The target is a polymerase beta nucleotidyltransferase domain-containing protein from Cytophagales, possibly represented here by a single domain.

Target sequence: MLQNLHSIWKKHKVQKVYLFGSYARNQQKPTSDIDFLIHHAHDFSLFDLINLQLDLEKELTINVDLISNDSVSKFLKDSINRDKILIYSQNEAFENIFSEQNKF

Starting minibinder sequence: SPLLPGETEEERERRRLRRTYEYALKRYNEWLEFLANGGSPEEAKKVYLVSPESVARIERIKAALQ

Folding the sequences together gives this model.
């Protein structure tokens, strides 16, 4: 499931993605949104975020909640940091190690 | 998204435009609610990515969907 998203992250020039929330805890229900924390360039617009969200929802057929790393509220910060799992980075060293071992 | 059975390409583009409007409107309403609850305008701009340009684009999309 998550390995199919690599081309979407790359298409939208996303820098890093973390999974968090119920999917990261393996506590999701069939109706649960899947939660992603996105690191992106500073000129990333509202409509860039929406287009990314729509592409992800099409691929996953699951409602997607995207949170910009620039906008993490203080109320969510501790919860996200406890649960988050790095699933994509444009960093070449990470991509080589993680892709070969885990097959995203 | 793929064409639905019996759907034209024009209808598919309109369906995506409608979903774009729905998500943009949701973000706009969350931004308003954050401000109404005492959130700072500077933080709200970062969190919700709402700008005068974004609002103008929402209005144009609304008009195109009529």

Every structure and outcome described here comes from prediction, and no binding has been measured.

The first trial changes the starting binder, which serves as the template until a design outranks it, with Pro2Phe, Arg16His and Arg27Glu. Pro2 lies against target Lys58; in helix 1, Arg16 touches target Leu54 and forms a salt bridge with Asp55, while Arg27 touches target Leu46 and hydrogen bonds to the Leu66 backbone. The variant ranks worse and cannot be placed reliably on the target. Losing both arginines' polar interactions may contribute, but the three effects cannot be separated.

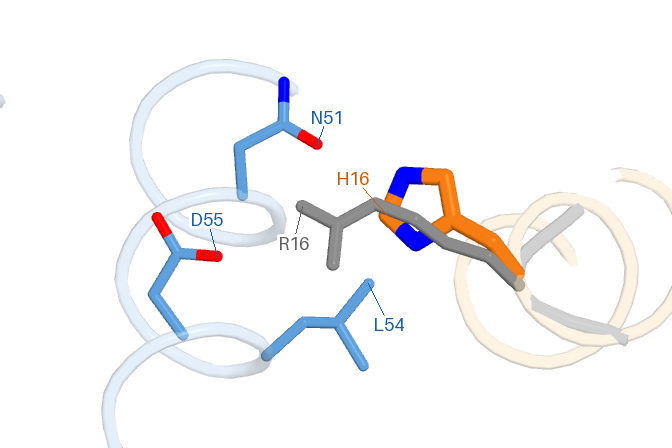
Arg16His is laid onto the template's pose near target Asn51, Leu54 and Asp55, with the old side chain gray, the new one orange and target residues blue. Here and below, any dashes link polar atoms that lie close in one sampled model; the text follows the consensus of the predictions, so the two can differ.

Trial 2 combines Arg19Ser, Tyr48Ser and Leu49Gly. Binder Arg19 meets target Leu54 and pairs with Glu57, Tyr48 grazes target Leu46, and the binder's loop residue Leu49 rests on the target's Leu46 and Leu49. Predicted binding is reduced, and no dependable pose emerges. All three replacements are smaller, probably leaving less surface to bury.

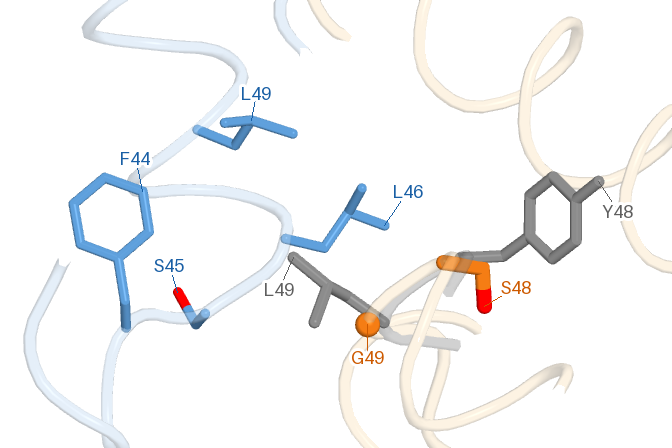
Leu49Gly and Tyr48Ser are overlaid on the template's pose beside target Phe44, Ser45, Leu46 and Leu49.

Trial 3 introduces Arg19Glu, Lys46Met and Arg57Val. These replace the partner of target Glu57, a helix 2 lysine at the fringe of target Asp70 and Ser71, and a helix 3 arginine lying against target Phe47. This design ranks worse, with an uncertain placement. Glutamate may repel target Glu57, and valine may be too short to cover the phenylalanine.

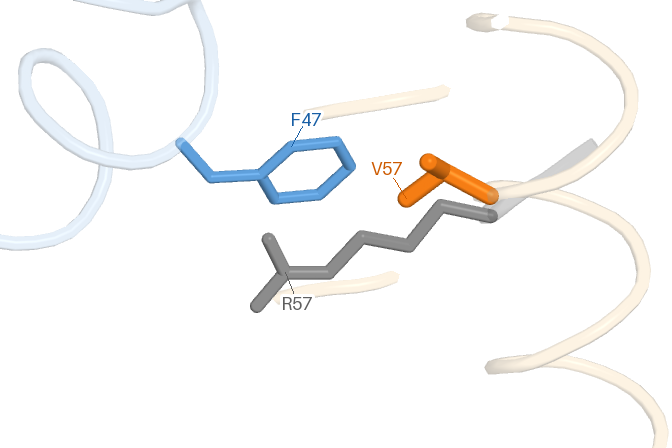
Arg57Val is superimposed on the template's pose next to target Phe47.

In trial 4 the changes are Ser1Gln, Val47Gln and Leu49Ile. Binder Ser1 brushes target Lys58, Val47 sits against target Ser71, and the loop leucine touches the two target leucines. The result is reduced predicted binding without a trustworthy pose. Isoleucine branches closer to the backbone than leucine and may fit differently, though either glutamine could also be responsible.

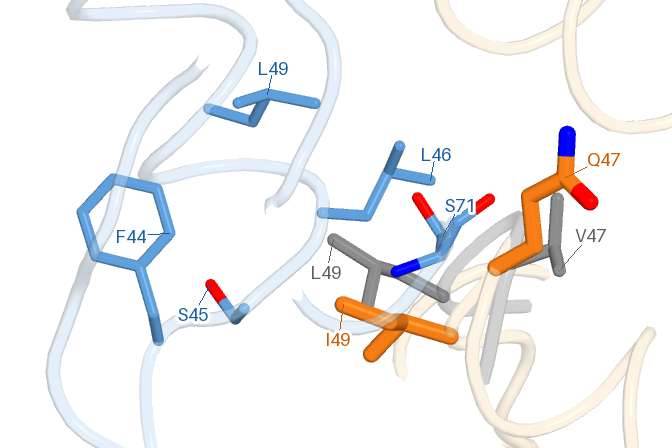
Leu49Ile and Val47Gln appear on the template's pose with target Phe44, Leu46, Leu49 and Ser71.

Trial 5 makes Arg16Tyr, Thr20Val and Leu49Phe. Besides the arginine paired with target Asp55 and the loop leucine on target Leu46 and Leu49, this replaces a helix 1 threonine touching target Phe47 and Ile50. The design ranks far better and becomes the template.

Binder Phe49 keeps both leucine contacts and extends to target His40, Phe44, Ser45 and Ser68, suggesting that the ring fills space the leucine left open. Val20 has the same neighbours as threonine but offers them a methyl group in place of a hydroxyl, which should suit their nonpolar surfaces. Tyr16 stays on target Leu54 and trades the salt bridge for a hydrogen bond to Asn51, while binder Ser54 gains contact with target Leu46. Each change is chemically plausible, and none can be credited alone.

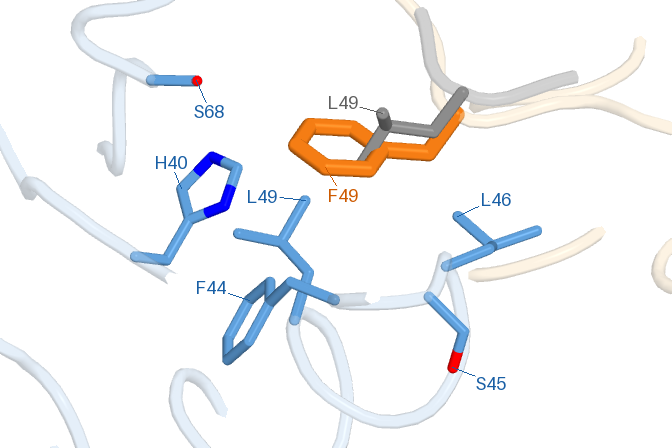
Leu49Phe is shown among target His40, Phe44, Ser45, Leu46, Leu49 and Ser68.

Trial 6 tests Tyr23Trp alone. This helix 1 tyrosine lies across target Ile50, Gln53 and Leu54 and hydrogen bonds to Glu57. Predicted binding is reduced. Tryptophan retains all these interactions and also leans on Glu57, so the contacts do not explain the loss; the larger ring may simply be harder to accommodate.

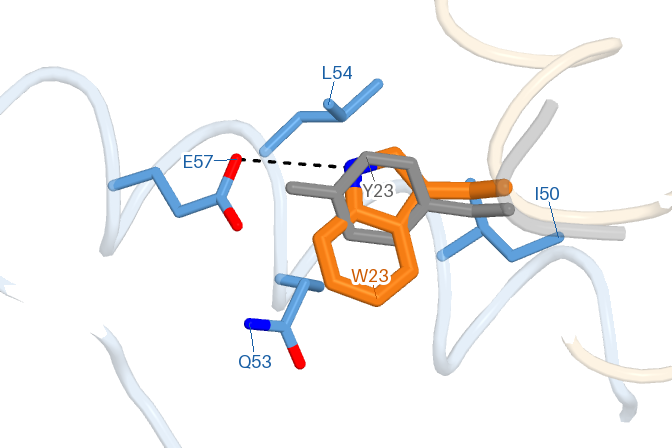
Tyr23Trp is drawn with target Ile50, Gln53, Leu54 and Glu57.

Trial 7 brings together Arg19Ala, Tyr23Leu and Phe49Thr. Binder Arg19 now only skims target Leu54 and Glu57, whereas Tyr23 spans the helix around target Ile50 and Phe49 covers the patch around target Phe44 and Leu46. The variant ranks far worse and has no reliable pose. Replacing the broadly engaged phenylalanine with a small polar residue is a likely cost, although the other changes may add to it.

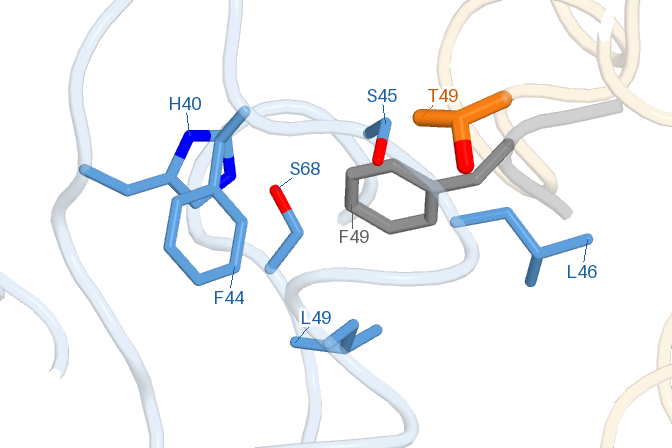
Phe49Thr is shown with target His40, Phe44, Leu46, Leu49 and Ser68.

Trial 8 applies Pro2Glu, Tyr23Glu and Ile58Leu. Binder Pro2 has no persistent contact in this template, Tyr23 is bonded to target Glu57, and Ile58 in helix 3 lightly touches target Leu46 and Phe47. Predicted binding is greatly reduced, leaving the placement unresolved. Glu23 would put a negative charge near both nonpolar side chains and target Glu57, a probable mismatch.

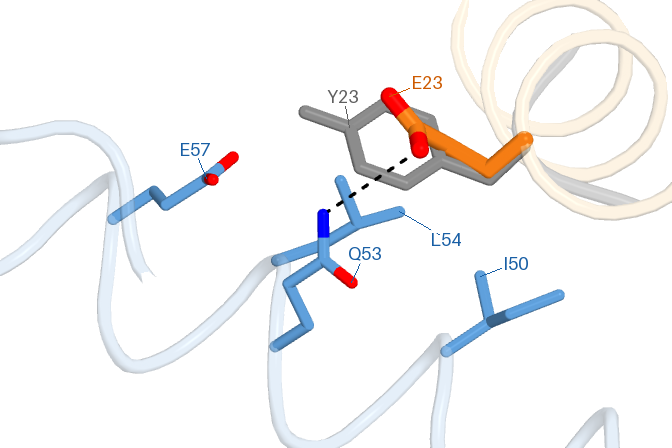
Tyr23Glu is drawn beside target Ile50, Gln53, Leu54 and Glu57.

Trial 9 consists of Val47Ile, at the helix 2 position that meets target Ser71. It ranks better, and the change is carried forward. Isoleucine actually makes less contact with the serine, while neighbouring binder Lys46 settles against target Asp70. A small adjustment of helix 2 may account for the gain, which the isoleucine's own contacts do not explain.

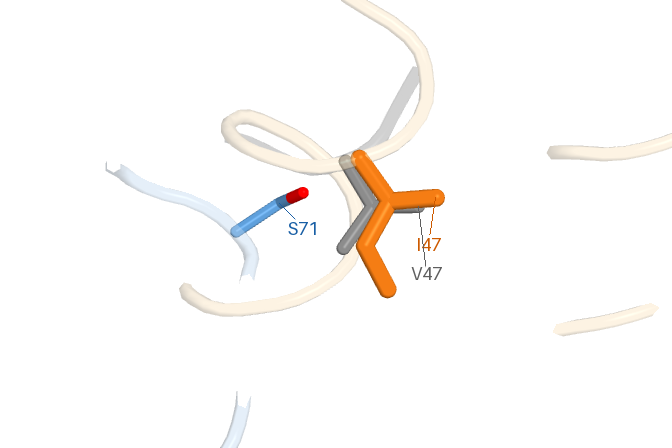
Val47Ile is shown next to target Ser71.

Trial 10 combines Val20Ile, Arg27Tyr and Phe49Pro. Binder Val20 touches target Phe47 and Ile50, Arg27 touches target Leu46, and Phe49 occupies the patch between target His40, Phe44 and the leucines. The design ranks far worse.

The binder shifts, Pro49 makes no lasting contact, and Ile20 retains only target Phe47. Binder Tyr27 reaches target Leu46, Leu49 and Ile50, both it and Tyr23 hydrogen bond to target Gln53, and binder Ile47 meets target Asp70. However, binder Tyr16, Ala24 and Lys46 lose their respective interactions with target Asn51, Phe47 and Asp70. The new contacts apparently cannot compensate for the missing ring and altered seating.

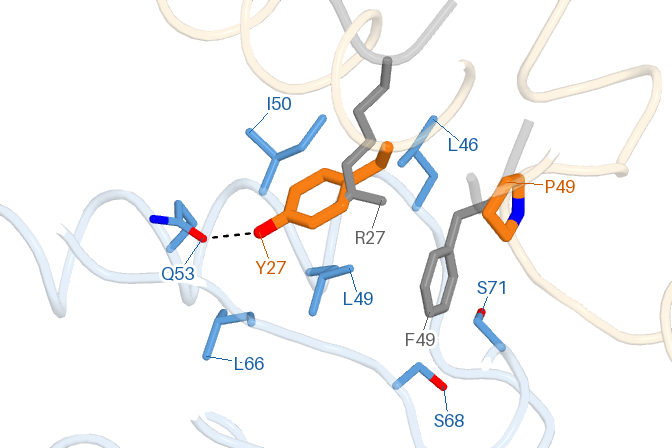
Phe49Pro and Arg27Tyr are shown with target Leu46, Leu49, Ile50, Gln53 and Ser68.

In trial 11 the binder receives Tyr48Thr, Ser54Phe and Ile61Thr. Tyr48 lies at the edge of target Leu46, Ser54 sits directly against that leucine, and Ile61 contacts target Phe47. A large reduction in predicted binding follows, with no credible pose. Phenylalanine may crowd a space that suits a small residue, while the threonines reduce nonpolar surface.

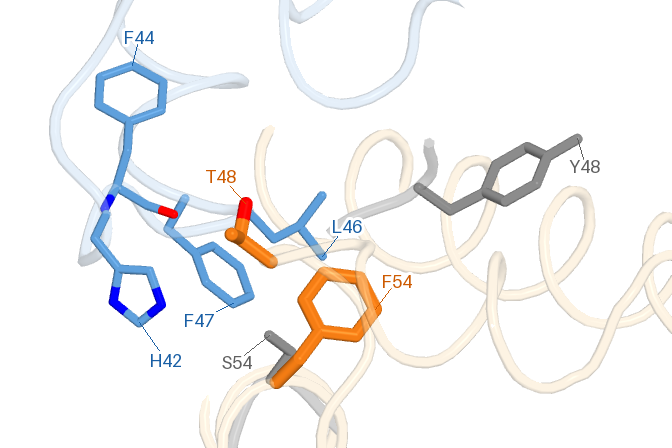
Ser54Phe and Tyr48Thr are laid onto the template's pose near target His42, Phe44, Leu46 and Phe47.

Trial 12 makes Arg19Ser, Ala24Arg and Arg57Gly. Binder Arg19 is marginal to target Leu54 and Glu57, while Ala24 and Arg57 both contact target Phe47. This variant ranks far worse, and its position on the target is uncertain. A long charged residue may not fit where alanine did, and glycine both removes a contact and tends to destabilize helices.

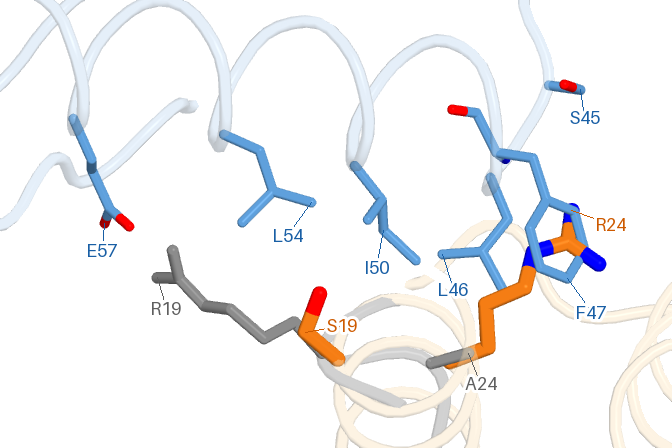
Ala24Arg and Arg19Ser are overlaid on the template's pose with target Phe47, Ile50, Leu54 and Glu57.

Trial 13 introduces Ile47Val, Arg57Lys and Ile58Met. Binder Ile47 grazes target Ser71, Arg57 rests on target Phe47, and Ile58 brushes target Leu46 and Phe47. Predicted binding is essentially unchanged, so the template is retained. Val47 regains closer contact with the serine, Lys57 and Met58 both meet target Phe47, and binder Phe49 loses target Ser45. Long side chains seem able to substitute around the target ring, although gains and losses could be cancelling.

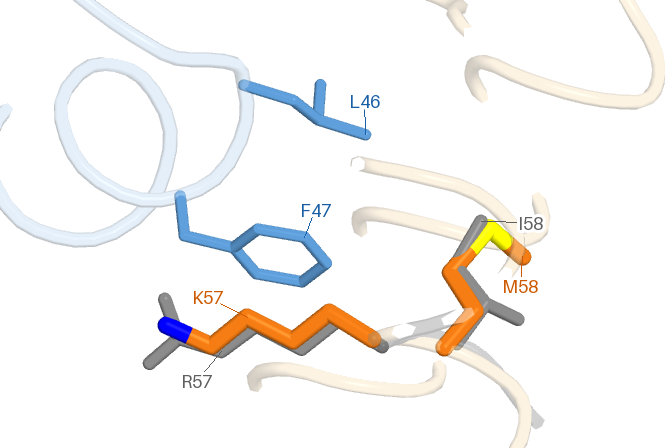
Arg57Lys and Ile58Met are drawn beside target Leu46 and Phe47.

Trial 14 revisits these binder positions, which face target Ser71, Phe47 and Leu46, with Ile47Ser, Arg57Ala and Ile58Thr. The design ranks far worse and yields no dependable pose. Comparison with the preceding trial suggests that the positions collectively need more bulk or nonpolar surface than these replacements supply.

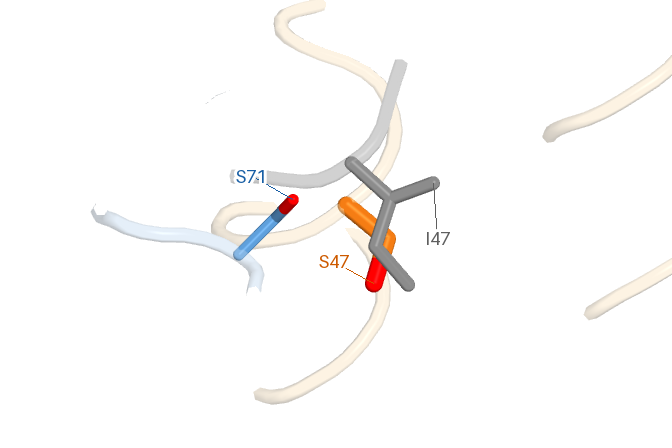
Ile47Ser is superimposed on the template's pose next to target Ser71.

Trial 15 isolates Arg27Tyr, replacing the helix 1 arginine that lies on target Leu46. Predicted binding is reduced. The tyrosine keeps that contact, adds target Leu49 and hydrogen bonds to Gln53. Binder Lys26 also forms a salt bridge with target Asp65, and the backbone of binder Ile47 bonds to target His40 and Ser68. Yet binder Val20 leaves target Phe47 and Ile50, and Tyr16 loses its bond to target Asn51. As in trial 10, Tyr27 comes with poorer contact earlier in helix 1, which seems to outweigh the added polar interactions.

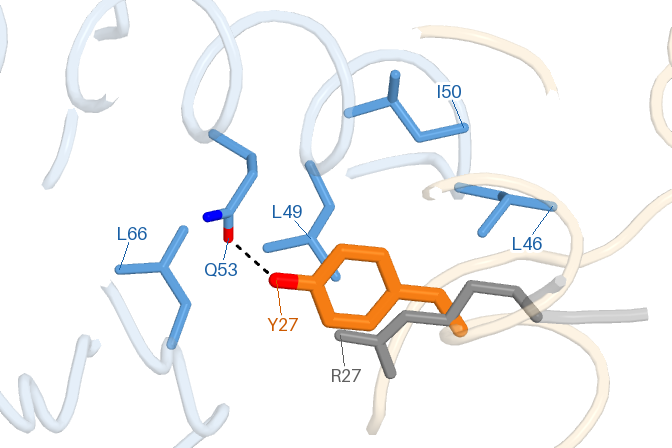
Arg27Tyr is shown with target Leu46, Leu49, Ile50, Gln53 and Leu66.

Trial 16 changes only the binder's amino terminus with Ser1Arg, where serine makes glancing contact with target Lys58. The variant ranks worse. Arginine touches the lysine just as lightly, so repulsion between the positive charges is possible, but the contacts offer no clear explanation.

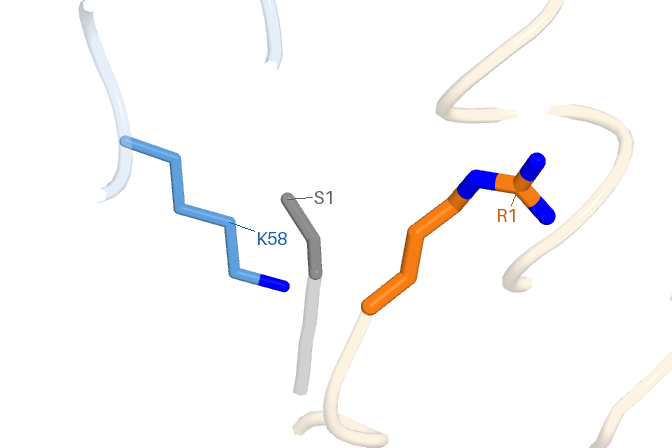
Ser1Arg is drawn near target Lys58.

Trial 17 combines Tyr23Met, Lys46Ala and Ser54Ala. Binder Tyr23 covers target Ile50, Gln53 and Leu54 and bonds to Glu57, Lys46 touches target Asp70 and Ser71, and Ser54 touches target Leu46. Predicted binding is improved, and all three changes enter the template.

Met23 gives up target Glu57 but keeps the other neighbours, so that hydrogen bond appears dispensable in this combination. Both alanines preserve their predecessors' contacts. Flexible methionine may fit the target helix more easily than a ring, while alanine favors helices and, at position 54, removes a hydroxyl beside a leucine. Their separate contributions remain unknown.

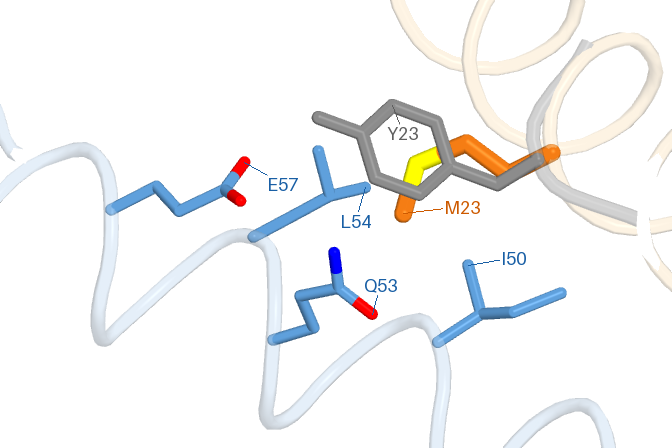
Tyr23Met is shown with target Ile50, Gln53, Leu54 and Glu57.

Trial 18 applies Val20Asn, Arg27Met and Ala46Leu. Binder Val20 contacts target Phe47 and Ile50, Arg27 contacts target Leu46, and Ala46 contacts target Asp70 and Ser71. The variant ranks far worse, with no reliable placement. Asparagine's polar amide is probably ill suited to its nonpolar neighbours, though the other changes may share the cost.

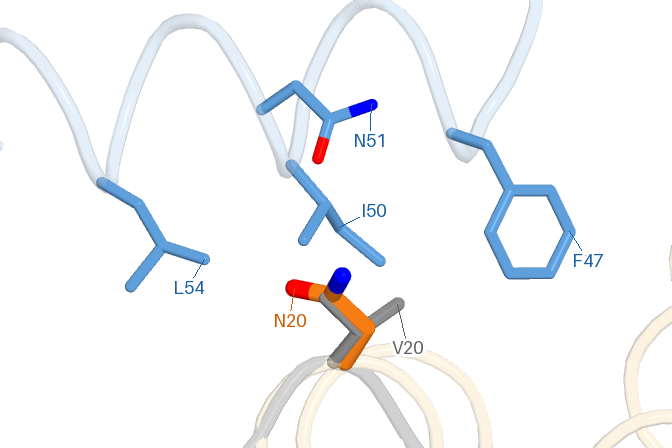
Val20Asn is laid onto the template's pose beside target Phe47, Ile50, Asn51 and Leu54.

The best design overall is that of trial 17, which ranks far better than the start and has a confidently predicted interface. It carries Arg16Tyr, Thr20Val, Tyr23Met, Lys46Ala, Val47Ile, Leu49Phe and Ser54Ala.

Final sequence: SPLLPGETEEERERRYLRRVYEMALKRYNEWLEFLANGGSPEEAKAIYFVSPEAVARIERIKAALQ

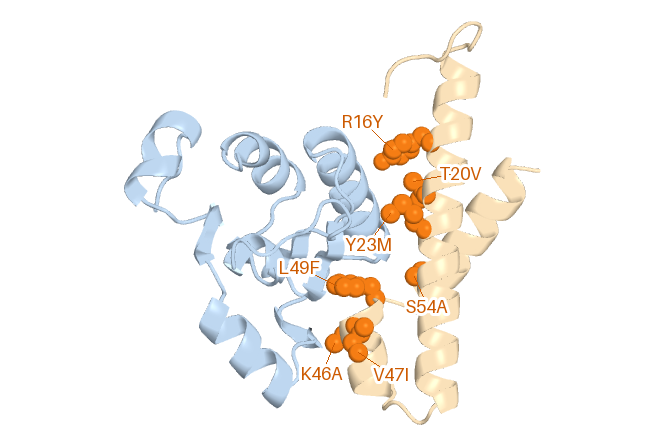
The final complex is shown with the target pale blue, the binder pale orange and the side chains that differ from the start as orange spheres.

For this target, the predictions favor close nonpolar coverage of the helical face bearing Leu46, Phe47, Ile50 and Leu54. On the binder, they favor an aromatic ring at 49 reaching toward target His40 and Phe44, valine at 20, methionine at 23, and a tyrosine at 16 that can bond to target Asn51. Small side chains appear suitable at binder positions 24 and 54, and long or hydrophobic ones at 57, 58 and 61 around target Phe47. Arginine at binder position 27, alanine at 46 and isoleucine at 47 complete the preferred arrangement. Most of these preferences are inferred from combined changes.

Tested singly, tryptophan at 23, tyrosine at 27 and arginine at 1 each reduce predicted binding. Combined changes also argue against shrinking binder residue 49, crowding 24 or 54, and placing an amide at 20 or an acid at 23. Extra hydrogen bonds and salt bridges are not favored when they come at the expense of the nonpolar contacts along helix 1.